The binder, a nanobody, covers a largely helical surface of an ArsR/SmtB family transcription factor from Micromonosporaceae, where hydrophobic side chains lie among charged ones. Nothing here is measured: all structures and binding outcomes are computational predictions.

Target: MAESDRSATNEPIDTAAAVLQALASPIRLRIVLDVIDQEATAGELAERLGVGYTTLAKHLRHLRVAGLVRRRRSANHVRYVATPSAVLLVRAIFVTTGPDGEHGTQVRGALPRH

Starting binder: QVQLQESGGGLEQPGGSLRLSCATSGVNFRITLSGWYRQAPGKQRELVATFASSVGAQYADFVEGRFTISRDNAKNTVYLQMNGLRPEDTAVYYCHALVFLISTNQFGQYWGQGTQVTVSS

The predicted pose of the binder on its target:
């Protein structure tokens, strides 16, 4: 039965669903956003997000398995950074879910008045 | 809150160059992801380029190496260097940013008002 498990992990639809499931969490979305423009250790992320270290480590494992963050060893520390795939997906999500899912036409009315 | 302001658009000849700038102003913010989009008349807005420090730049296929996105963190300004301009590059160019708002501990997204680029054939 080990062979069937390997076959199942190669199914494109299952891989896509797992990626979406990994991002279907406000905490995991915030983790990804936090490491798009910077690297961070698990401790730094836990502090910034106000969650316990064990909880954060579980989320990081979930994101790493889904290919949305990767680990880099730097000196004696493990740092996390978003992958290019994560950047692509997060960008698409925010542009799609922004005001009416469209460009800034509707945002113009909220510009500073002075 | 945060505001984005584009500049640097204008009229150019085919083969010419332009450098677009997008200045981000506000207090207590950190830019998470920067991007340039464009929209030609009658067409949908499309991605041109994105930039983040840890991932680098990404470009749409039509750029074909002609444009370069960069960011000056000291000035909170994102640039799009556009070389080898073609008539089909004629569009309004918008900057976009995902921003972390330190005071509210929330993420927001912002668009500039756009700058016109016209490449005469």
């Amino acid at each position: 039965m080990a062979e069937s498990d390997r076959s199942a992990t190669n199914e494109p639809i299952d891989t896509a669903a797992a990626v979406l499931q990994a991002l279907a969490s406000p905490i995991r979305l915030r983790i990804v956003l936090d490491v798009i423009d910077q690297e961070a250790t698990a401790g730094e992320l836990a502090e910034r997000l106000g969650v316990g270290y064990t909880t954060l480590a579980k989320h990081l494992r979930h994101l790493r398995v889904a290919g949305l963050v990767r680990r880099r060893r730097s000196a004696n520390h493990v740092r996390y950074v978003a992958t290019p795939s994560a950047v692509l997906l997060v960008r698409a999500i925010f542009v799609t879910t922004g005001p009416d899912g469209e460009h800034g036409t509707q945002v113009r009315g909220a510009l500073p008045r002075h | 809150q945060v505001q984005l302001q584009e500049s640097g658009g204008g009229l150019e000849q085919p083969g010419g160059s332009l450098r677009l700038s997008c200045a981000t102003s506000g207090v207590n913010f950190r830019i998470t992801l920067s991007g340039w989009y464009r929209q030609a008349p009658g067409k949908q807005r499309e991605l041109v380029a994105t930039f983040a420090s840890s991932v680098g730049a990404q470009y749409a296929d039509f750029v074909e190496g002609r444009f370069t996105i960069s960011r000056d963190n000291a000035k909170n300004t994102v640039y799009l260097q556009m070389n080898g301009l073609r008539p089909e590059d004629t569009a309004v160019y918008y900057c976009h940013a995902l921003v972390f708002l330190i005071s509210t501990n929330q993420f927001g997204q912002y668009w500039g008002q756009g700058t016109q680029v016209t490449v005469s054939s």

Numbering runs sequentially along each chain, without an antibody scheme. Each variant is made from, and compared with, the best design so far, called the working design.

## Positions 32 and 105

Problem: In the binder, CDR1 Thr32 touches target Leu33 and Ile36, and CDR3 Asn105 hydrogen-bonds to target Arg30. Should changing threonine 32 to tryptophan and asparagine 105 to tyrosine weaken binding?

Solution: Yes, predicted binding is far worse, and the starting design stays. Trp32 keeps the same neighbors, but Tyr105 finds no steady partner and the binder shifts. Lost hydrogen bonds or added bulk could be responsible.

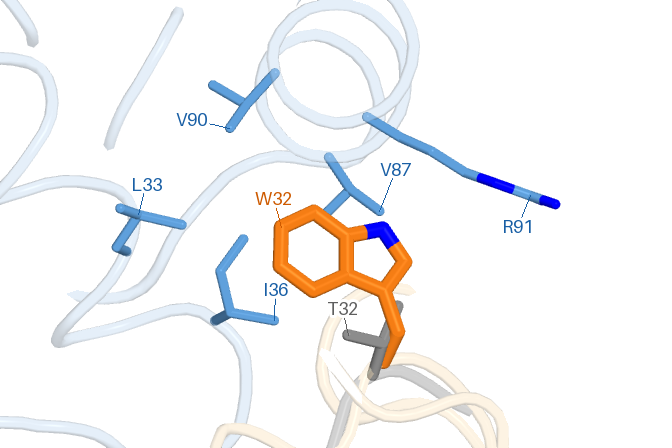
Threonine 32 to tryptophan near target Leu33 and Ile36, with the old binder laid onto the new pose, the old side chain gray, the new orange and target residues blue. Each close-up shows one of several predicted models, with close polar atoms joined by dashes; only those that persist from model to model count as bonds in the text.

## Positions 33 and 109

Problem: Binder Leu33 in CDR1 meets target Ile36, Val87 and Arg91, while Gln109 in CDR3 lies against target Phe94 and bonds to its backbone. Would leucine 33 to methionine with glutamine 109 to glycine be preferred?

Solution: No, predicted binding is about the same, so neither is kept. In a shifted pose, Met33 retains only Arg91 and Gly109 has no stable contact. These losses leave the unchanged outcome unexplained.

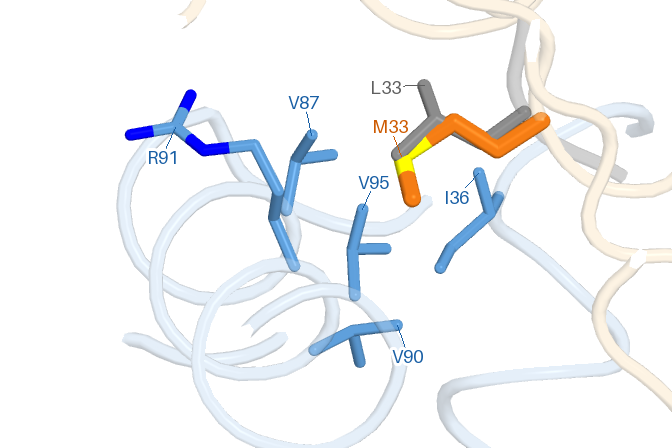
Leucine 33 to methionine, with target Ile36, Val87 and Arg91.

## Positions 98 and 107

Problem: In CDR3, Leu98 touches target Phe94, and Phe107 rests against target Arg30 and Leu33. Does leucine 98 to histidine with phenylalanine 107 to tryptophan gain or lose affinity?

Solution: It loses a great deal of predicted affinity and is dropped. No reliable binding arrangement emerges. A polar histidine beside Phe94 or an oversized ring at 107 might be at fault.

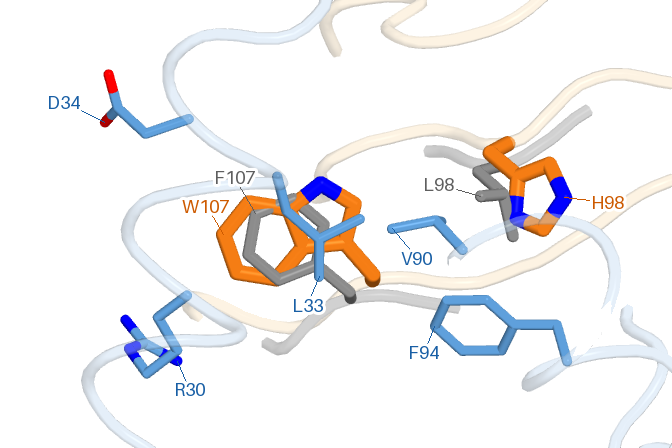
Phenylalanine 107 to tryptophan and leucine 98 to histidine, with target Arg30, Leu33 and Phe94.

## Positions 33 and 55

Problem: Binder Leu33 sits against target Ile36, Val87 and Arg91, and CDR2 Val55 against target Pro84 and Val87. Does leucine 33 to glutamate with valine 55 to methionine hold on more tightly?

Solution: Seemingly not; the modelled grip loosens greatly, and the variant is discarded. Met55 keeps its partners. Glu33 forms a salt bridge with Arg91 but leaves Ile36 and Val87 as the pose moves. A charge may suit this hydrophobic patch poorly, though methionine could contribute.

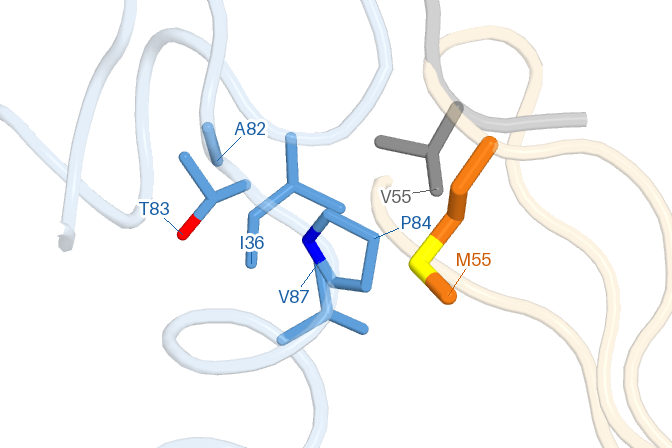
Valine 55 to methionine, with target Ala82, Pro84 and Val87.

## Position 108

Problem: Binder Gly108 in CDR3 has no steady target contact. Is glycine 108 to glutamate a gain or a loss?

Solution: A predicted gain, and this becomes the working design. Glu108 forms a salt bridge with the target's Arg108, in a loop near the chain's end. That charge pairing probably helps, although contacts elsewhere also come and go.

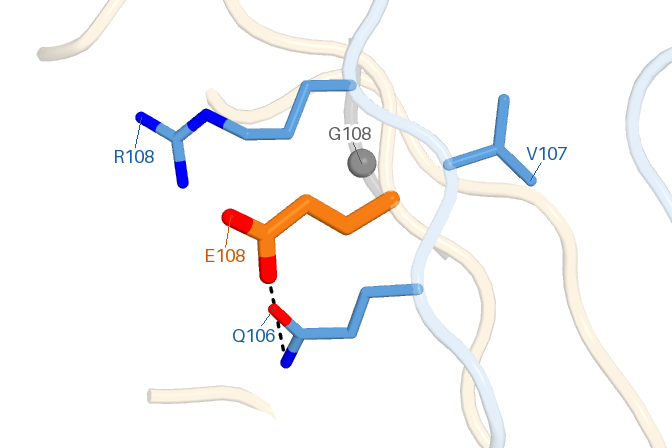
Glycine 108 to glutamate, with target Gln106, Val107 and Arg108.

## Positions 98 and 107 again

Problem: Binder Leu98 contacts target Phe94, and Phe107 contacts target Arg30 and Leu33. Should leucine 98 to isoleucine with phenylalanine 107 to tyrosine bind worse?

Solution: No, it is predicted to bind better, and both substitutions carry forward. Ile98 stays against Phe94. In an adjusted pose, Tyr107 keeps the old contacts, reaches Phe94, and hydrogen-bonds to target Asp34 and the backbone of Leu33 and Asp34. A hydroxyl plausibly suits this partly polar site, but isoleucine may share the credit.

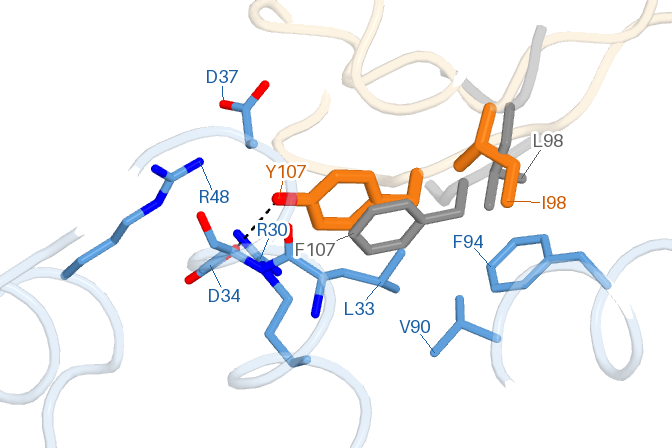
Phenylalanine 107 to tyrosine and leucine 98 to isoleucine, with target Arg30, Leu33, Asp34 and Phe94.

## Position 109

Problem: Binder Gln109 touches target Phe94 and bonds to its backbone. Would glutamine 109 to phenylalanine be preferred?

Solution: No, the working design is predicted to bind far better and stays. Phe109 contacts target Phe94, Gly98, Pro99 and Gly109, but the binder moves and its Arg30 loses a salt bridge to target Asp37. Since glycine was tolerated earlier, bulk seems a likelier cause than the missing glutamine hydrogen bond.

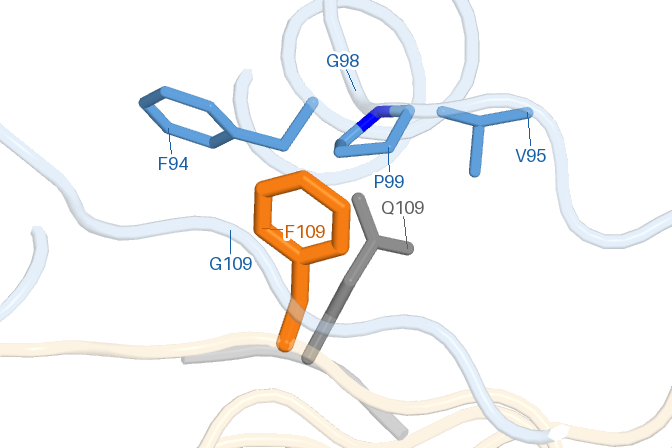
Glutamine 109 to phenylalanine, with target Phe94, Gly98 and Pro99.

## Position 106

Problem: Binder Gln106 in CDR3 makes no lasting target contact. Does glutamine 106 to threonine gain or lose affinity?

Solution: Neither; computed affinity is about the same, and glutamine stays. Thr106 also remains clear of the target, which probably explains the indifference.

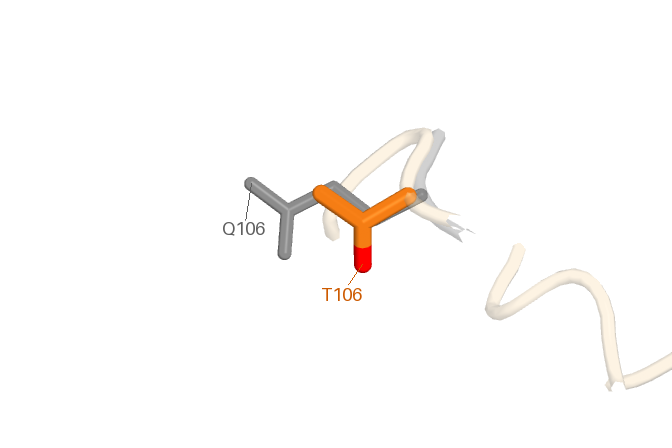
Glutamine 106 to threonine, with no target residue close enough to draw.

## Position 100

Problem: Binder Phe100 in CDR3 only grazes target Arg30. Does phenylalanine 100 to tyrosine hold on more tightly?

Solution: Seemingly not; the modelled grip is similar, so phenylalanine remains. Tyr100 has no consistent contact, suggesting that the added hydroxyl finds nothing useful at this edge.

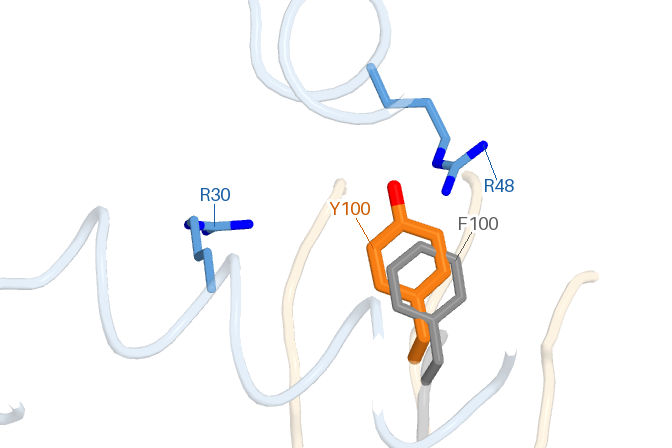
Phenylalanine 100 to tyrosine, with target Arg30 and Arg48.

## Positions 32 and 106

Problem: Binder Thr32 now touches target Ile36 and hydrogen-bonds to Asp37, while Gln106 is unengaged. Is threonine 32 to isoleucine with glutamine 106 to threonine a gain or a loss?

Solution: A predicted wash, so neither is adopted. Ile32 gives up the hydrogen bond but adds contact with target Leu33, perhaps an even trade. Thr106 merely brushes target Arg30.

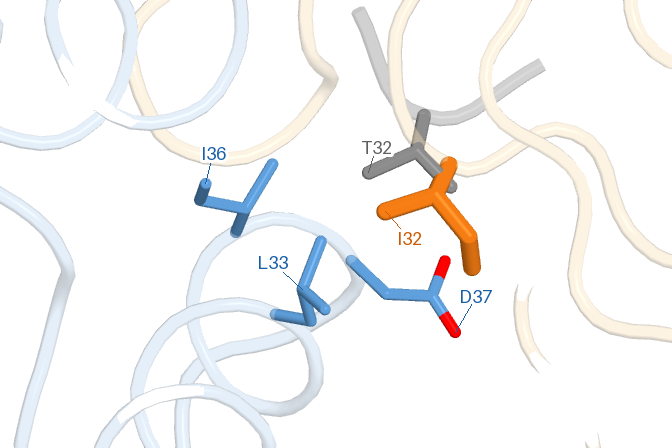
Threonine 32 to isoleucine, with target Leu33, Ile36 and Asp37.

## Positions 34 and 107

Problem: Binder Ser34 in CDR1 bonds through its backbone to target Arg91. Tyr107 touches target Arg30, Leu33 and Phe94 and bonds to Asp34. Should serine 34 to glutamine with tyrosine 107 to arginine bind worse?

Solution: Yes, predicted binding is worse, and the variant is set aside. Gln34 preserves the backbone bond. Arg107 forms salt bridges with target Asp34 and Asp37 but approaches the positive target Arg30. Repulsion and the missing ring may outweigh those bridges.

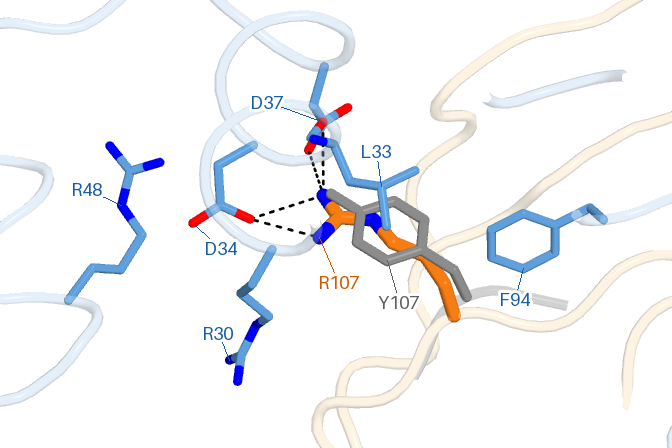
Tyrosine 107 to arginine, with target Arg30, Asp34 and Asp37.

## Positions 54 and 107

Problem: Binder Ser54 in CDR2 touches target Ile36 and bonds to its backbone, while Tyr107 bonds to target Leu33 and Asp34. Would serine 54 to glycine with tyrosine 107 to histidine be preferred?

Solution: No, the working design is predicted to bind better and is retained. The pose shifts, and the Gly54 backbone bonds to target Asp37 and Arg72. His107 touches Leu33 and Phe94 without tyrosine's hydrogen bonds, possibly because it is shorter. Either substitution could account for the loss.

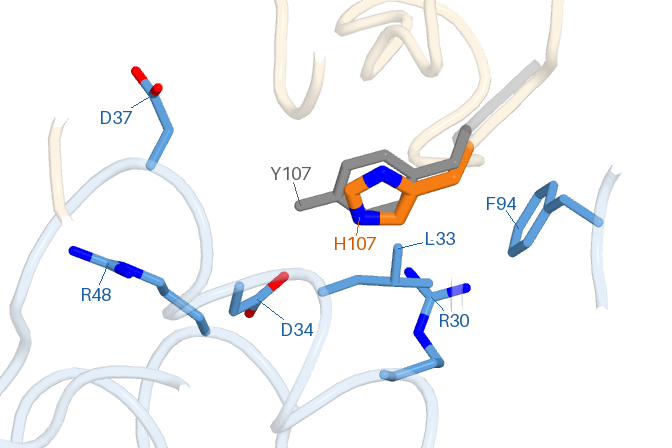
Tyrosine 107 to histidine, with target Leu33, Asp34 and Phe94.

## Positions 33 and 104

Problem: Binder Leu33 currently contacts target Val87 and Arg91, and CDR3 Thr104 has no steady partner. Does leucine 33 to isoleucine with threonine 104 to serine gain or lose affinity?

Solution: It gains predicted affinity and becomes the working design. The binder resettles with Ile33 against target Ile36, Val87 and Val90, while Ser104 stays unengaged. Isoleucine's branching may fit this hydrophobic cluster better, though its effect is not isolated.

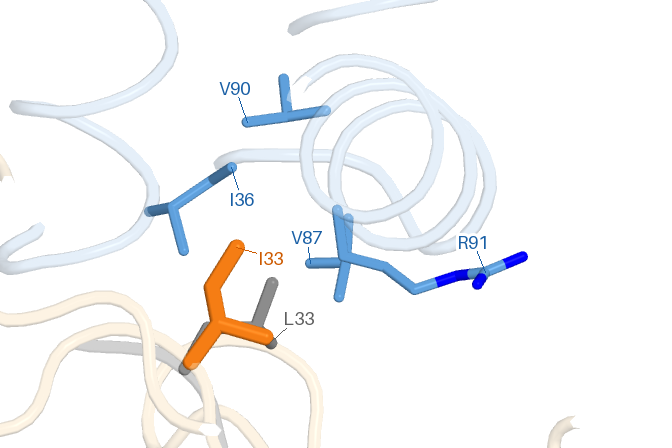
Leucine 33 to isoleucine, with target Ile36, Val87 and Val90.

## Positions 52 and 54

Problem: In CDR2, Ala52 touches target Val87, and Ser54 bonds to the backbone of target Ile36. Does alanine 52 to leucine with serine 54 to glutamine hold on more tightly?

Solution: Seemingly not; the modelled grip loosens, so neither is kept. Leu52 adds target Pro84, but Gln54 leaves Ile36 and only skims target Val81. The pose changes and binder Val55 loses target Ala82 and Val87, suggesting that larger residues crowd this loop.

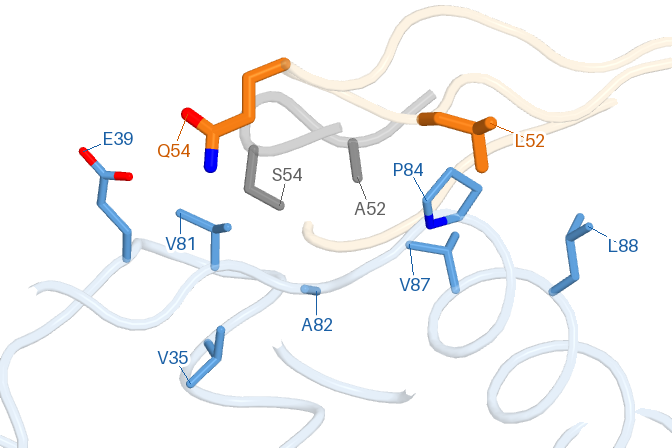
Serine 54 to glutamine and alanine 52 to leucine, with target Val81, Pro84 and Val87.

## Position 32

Problem: Binder Thr32 touches target Ile36 and hydrogen-bonds to Asp37. Is threonine 32 to lysine a gain or a loss?

Solution: Neither, by prediction, and threonine stays. Lys32 makes a salt bridge with Asp37 and bonds to the backbone of target Leu33, but leaves Ile36. The exchange appears roughly balanced.

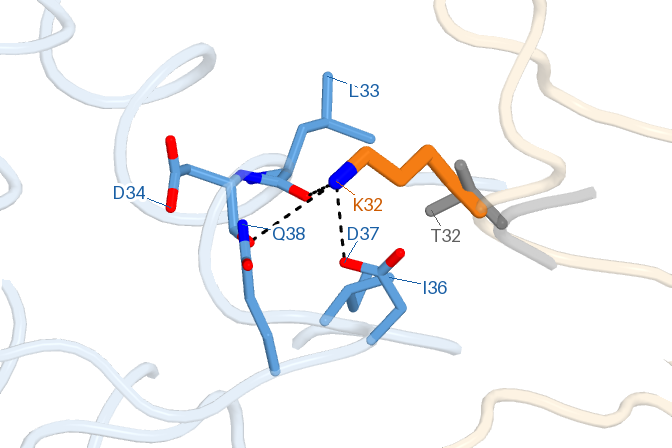
Threonine 32 to lysine, with target Leu33, Ile36 and Asp37.

## Positions 50 and 107

Problem: Binder Thr50 in CDR2 lies against target Arg91, and Tyr107 engages target Arg30, Leu33 and Asp34. Should threonine 50 to arginine with tyrosine 107 to serine bind worse?

Solution: Yes, far worse in the prediction, and both are rejected. The binder has no dependable placement. Arg50 could repel Arg91, and serine is probably too small to replace the ring.

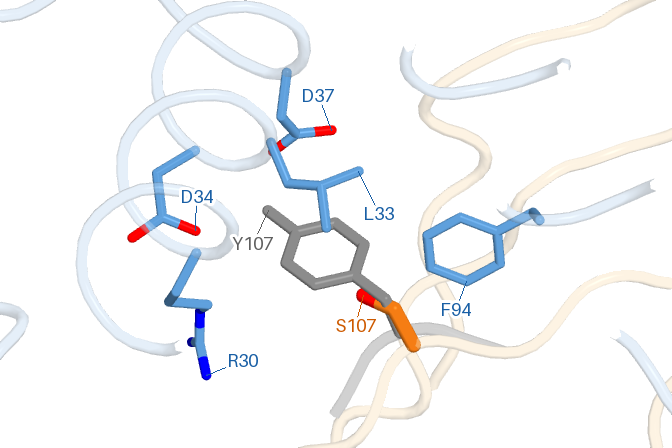
Tyrosine 107 to serine, laid onto the earlier design's pose, with target Arg30, Leu33 and Asp34.

## Positions 107 and 109

Problem: Binder Tyr107 hydrogen-bonds to target Leu33 and Asp34, and Gln109 to the backbone of target Phe94. Would tyrosine 107 to methionine with glutamine 109 to methionine be preferred?

Solution: No, the working design is predicted to bind far better and stays. Met107 touches target Leu33 and Phe94, and Met109 touches Phe94, Val95 and Gly98. The pose shifts and the hydrogen bonds vanish, so hydrophobic contact alone seems a poor replacement.

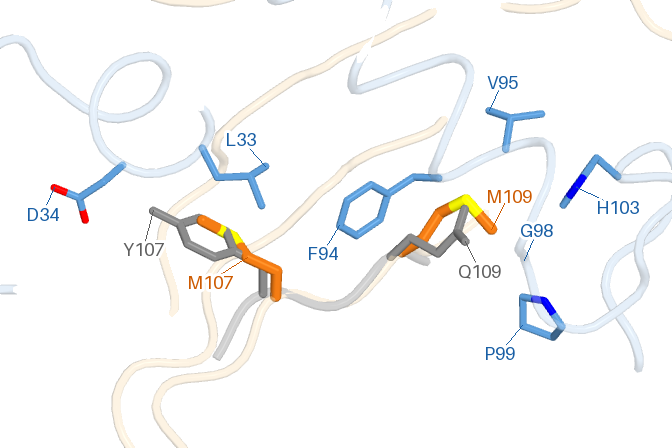
Tyrosine 107 to methionine and glutamine 109 to methionine, with target Leu33, Asp34, Phe94 and Val95.

## What the predictions favor

The best design carries Ile33, Ile98, Ser104, Tyr107 and Glu108. It is predicted to bind far better than the start, with a confidently modelled interface.

Final binder: QVQLQESGGGLEQPGGSLRLSCATSGVNFRITISGWYRQAPGKQRELVATFASSVGAQYADFVEGRFTISRDNAKNTVYLQMNGLRPEDTAVYYCHAIVFLISSNQYEQYWGQGTQVTVSS

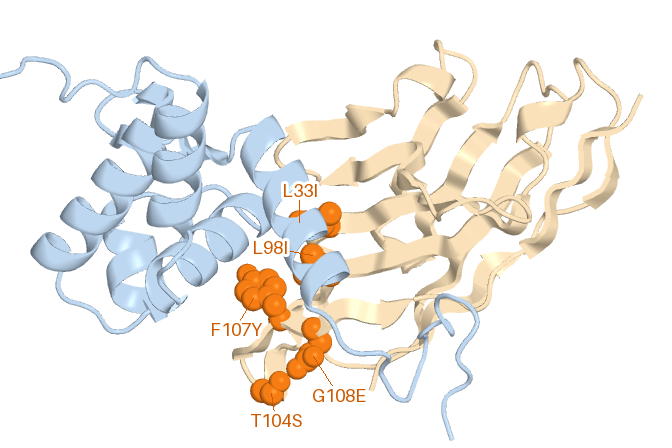
The final complex, with the target pale blue, the binder pale orange and side chains differing from the start as orange spheres.

The predictions favor branched hydrophobic side chains against the target's helices: binder Ile33 at Ile36, Val87 and Val90, Val55 at Pro84 and Val87, and Ile98 at Arg91 and Phe94. Where target Arg30, Leu33 and Asp34 meet, they favor tyrosine at binder position 107, combining a ring with a hydroxyl. These preferences rest on paired substitutions.

Around that core, binder Arg30 and Thr32 engage target Asp37, Asn105 bonds to target Arg30, and Gln109 bonds to the Phe94 backbone. Glutamate at binder 108 improves predicted binding on its own, although its salt bridge is not among the final design's steady contacts. Binder positions 32, 100 and 106 tolerate some change.

The predictions argue against phenylalanine at binder 109 and, less certainly, against a negative charge at 33, larger residues at 52 and 54, and positive charges facing target Arg30 or Arg91. An added contact or salt bridge offers no assured benefit when it disturbs the existing fit.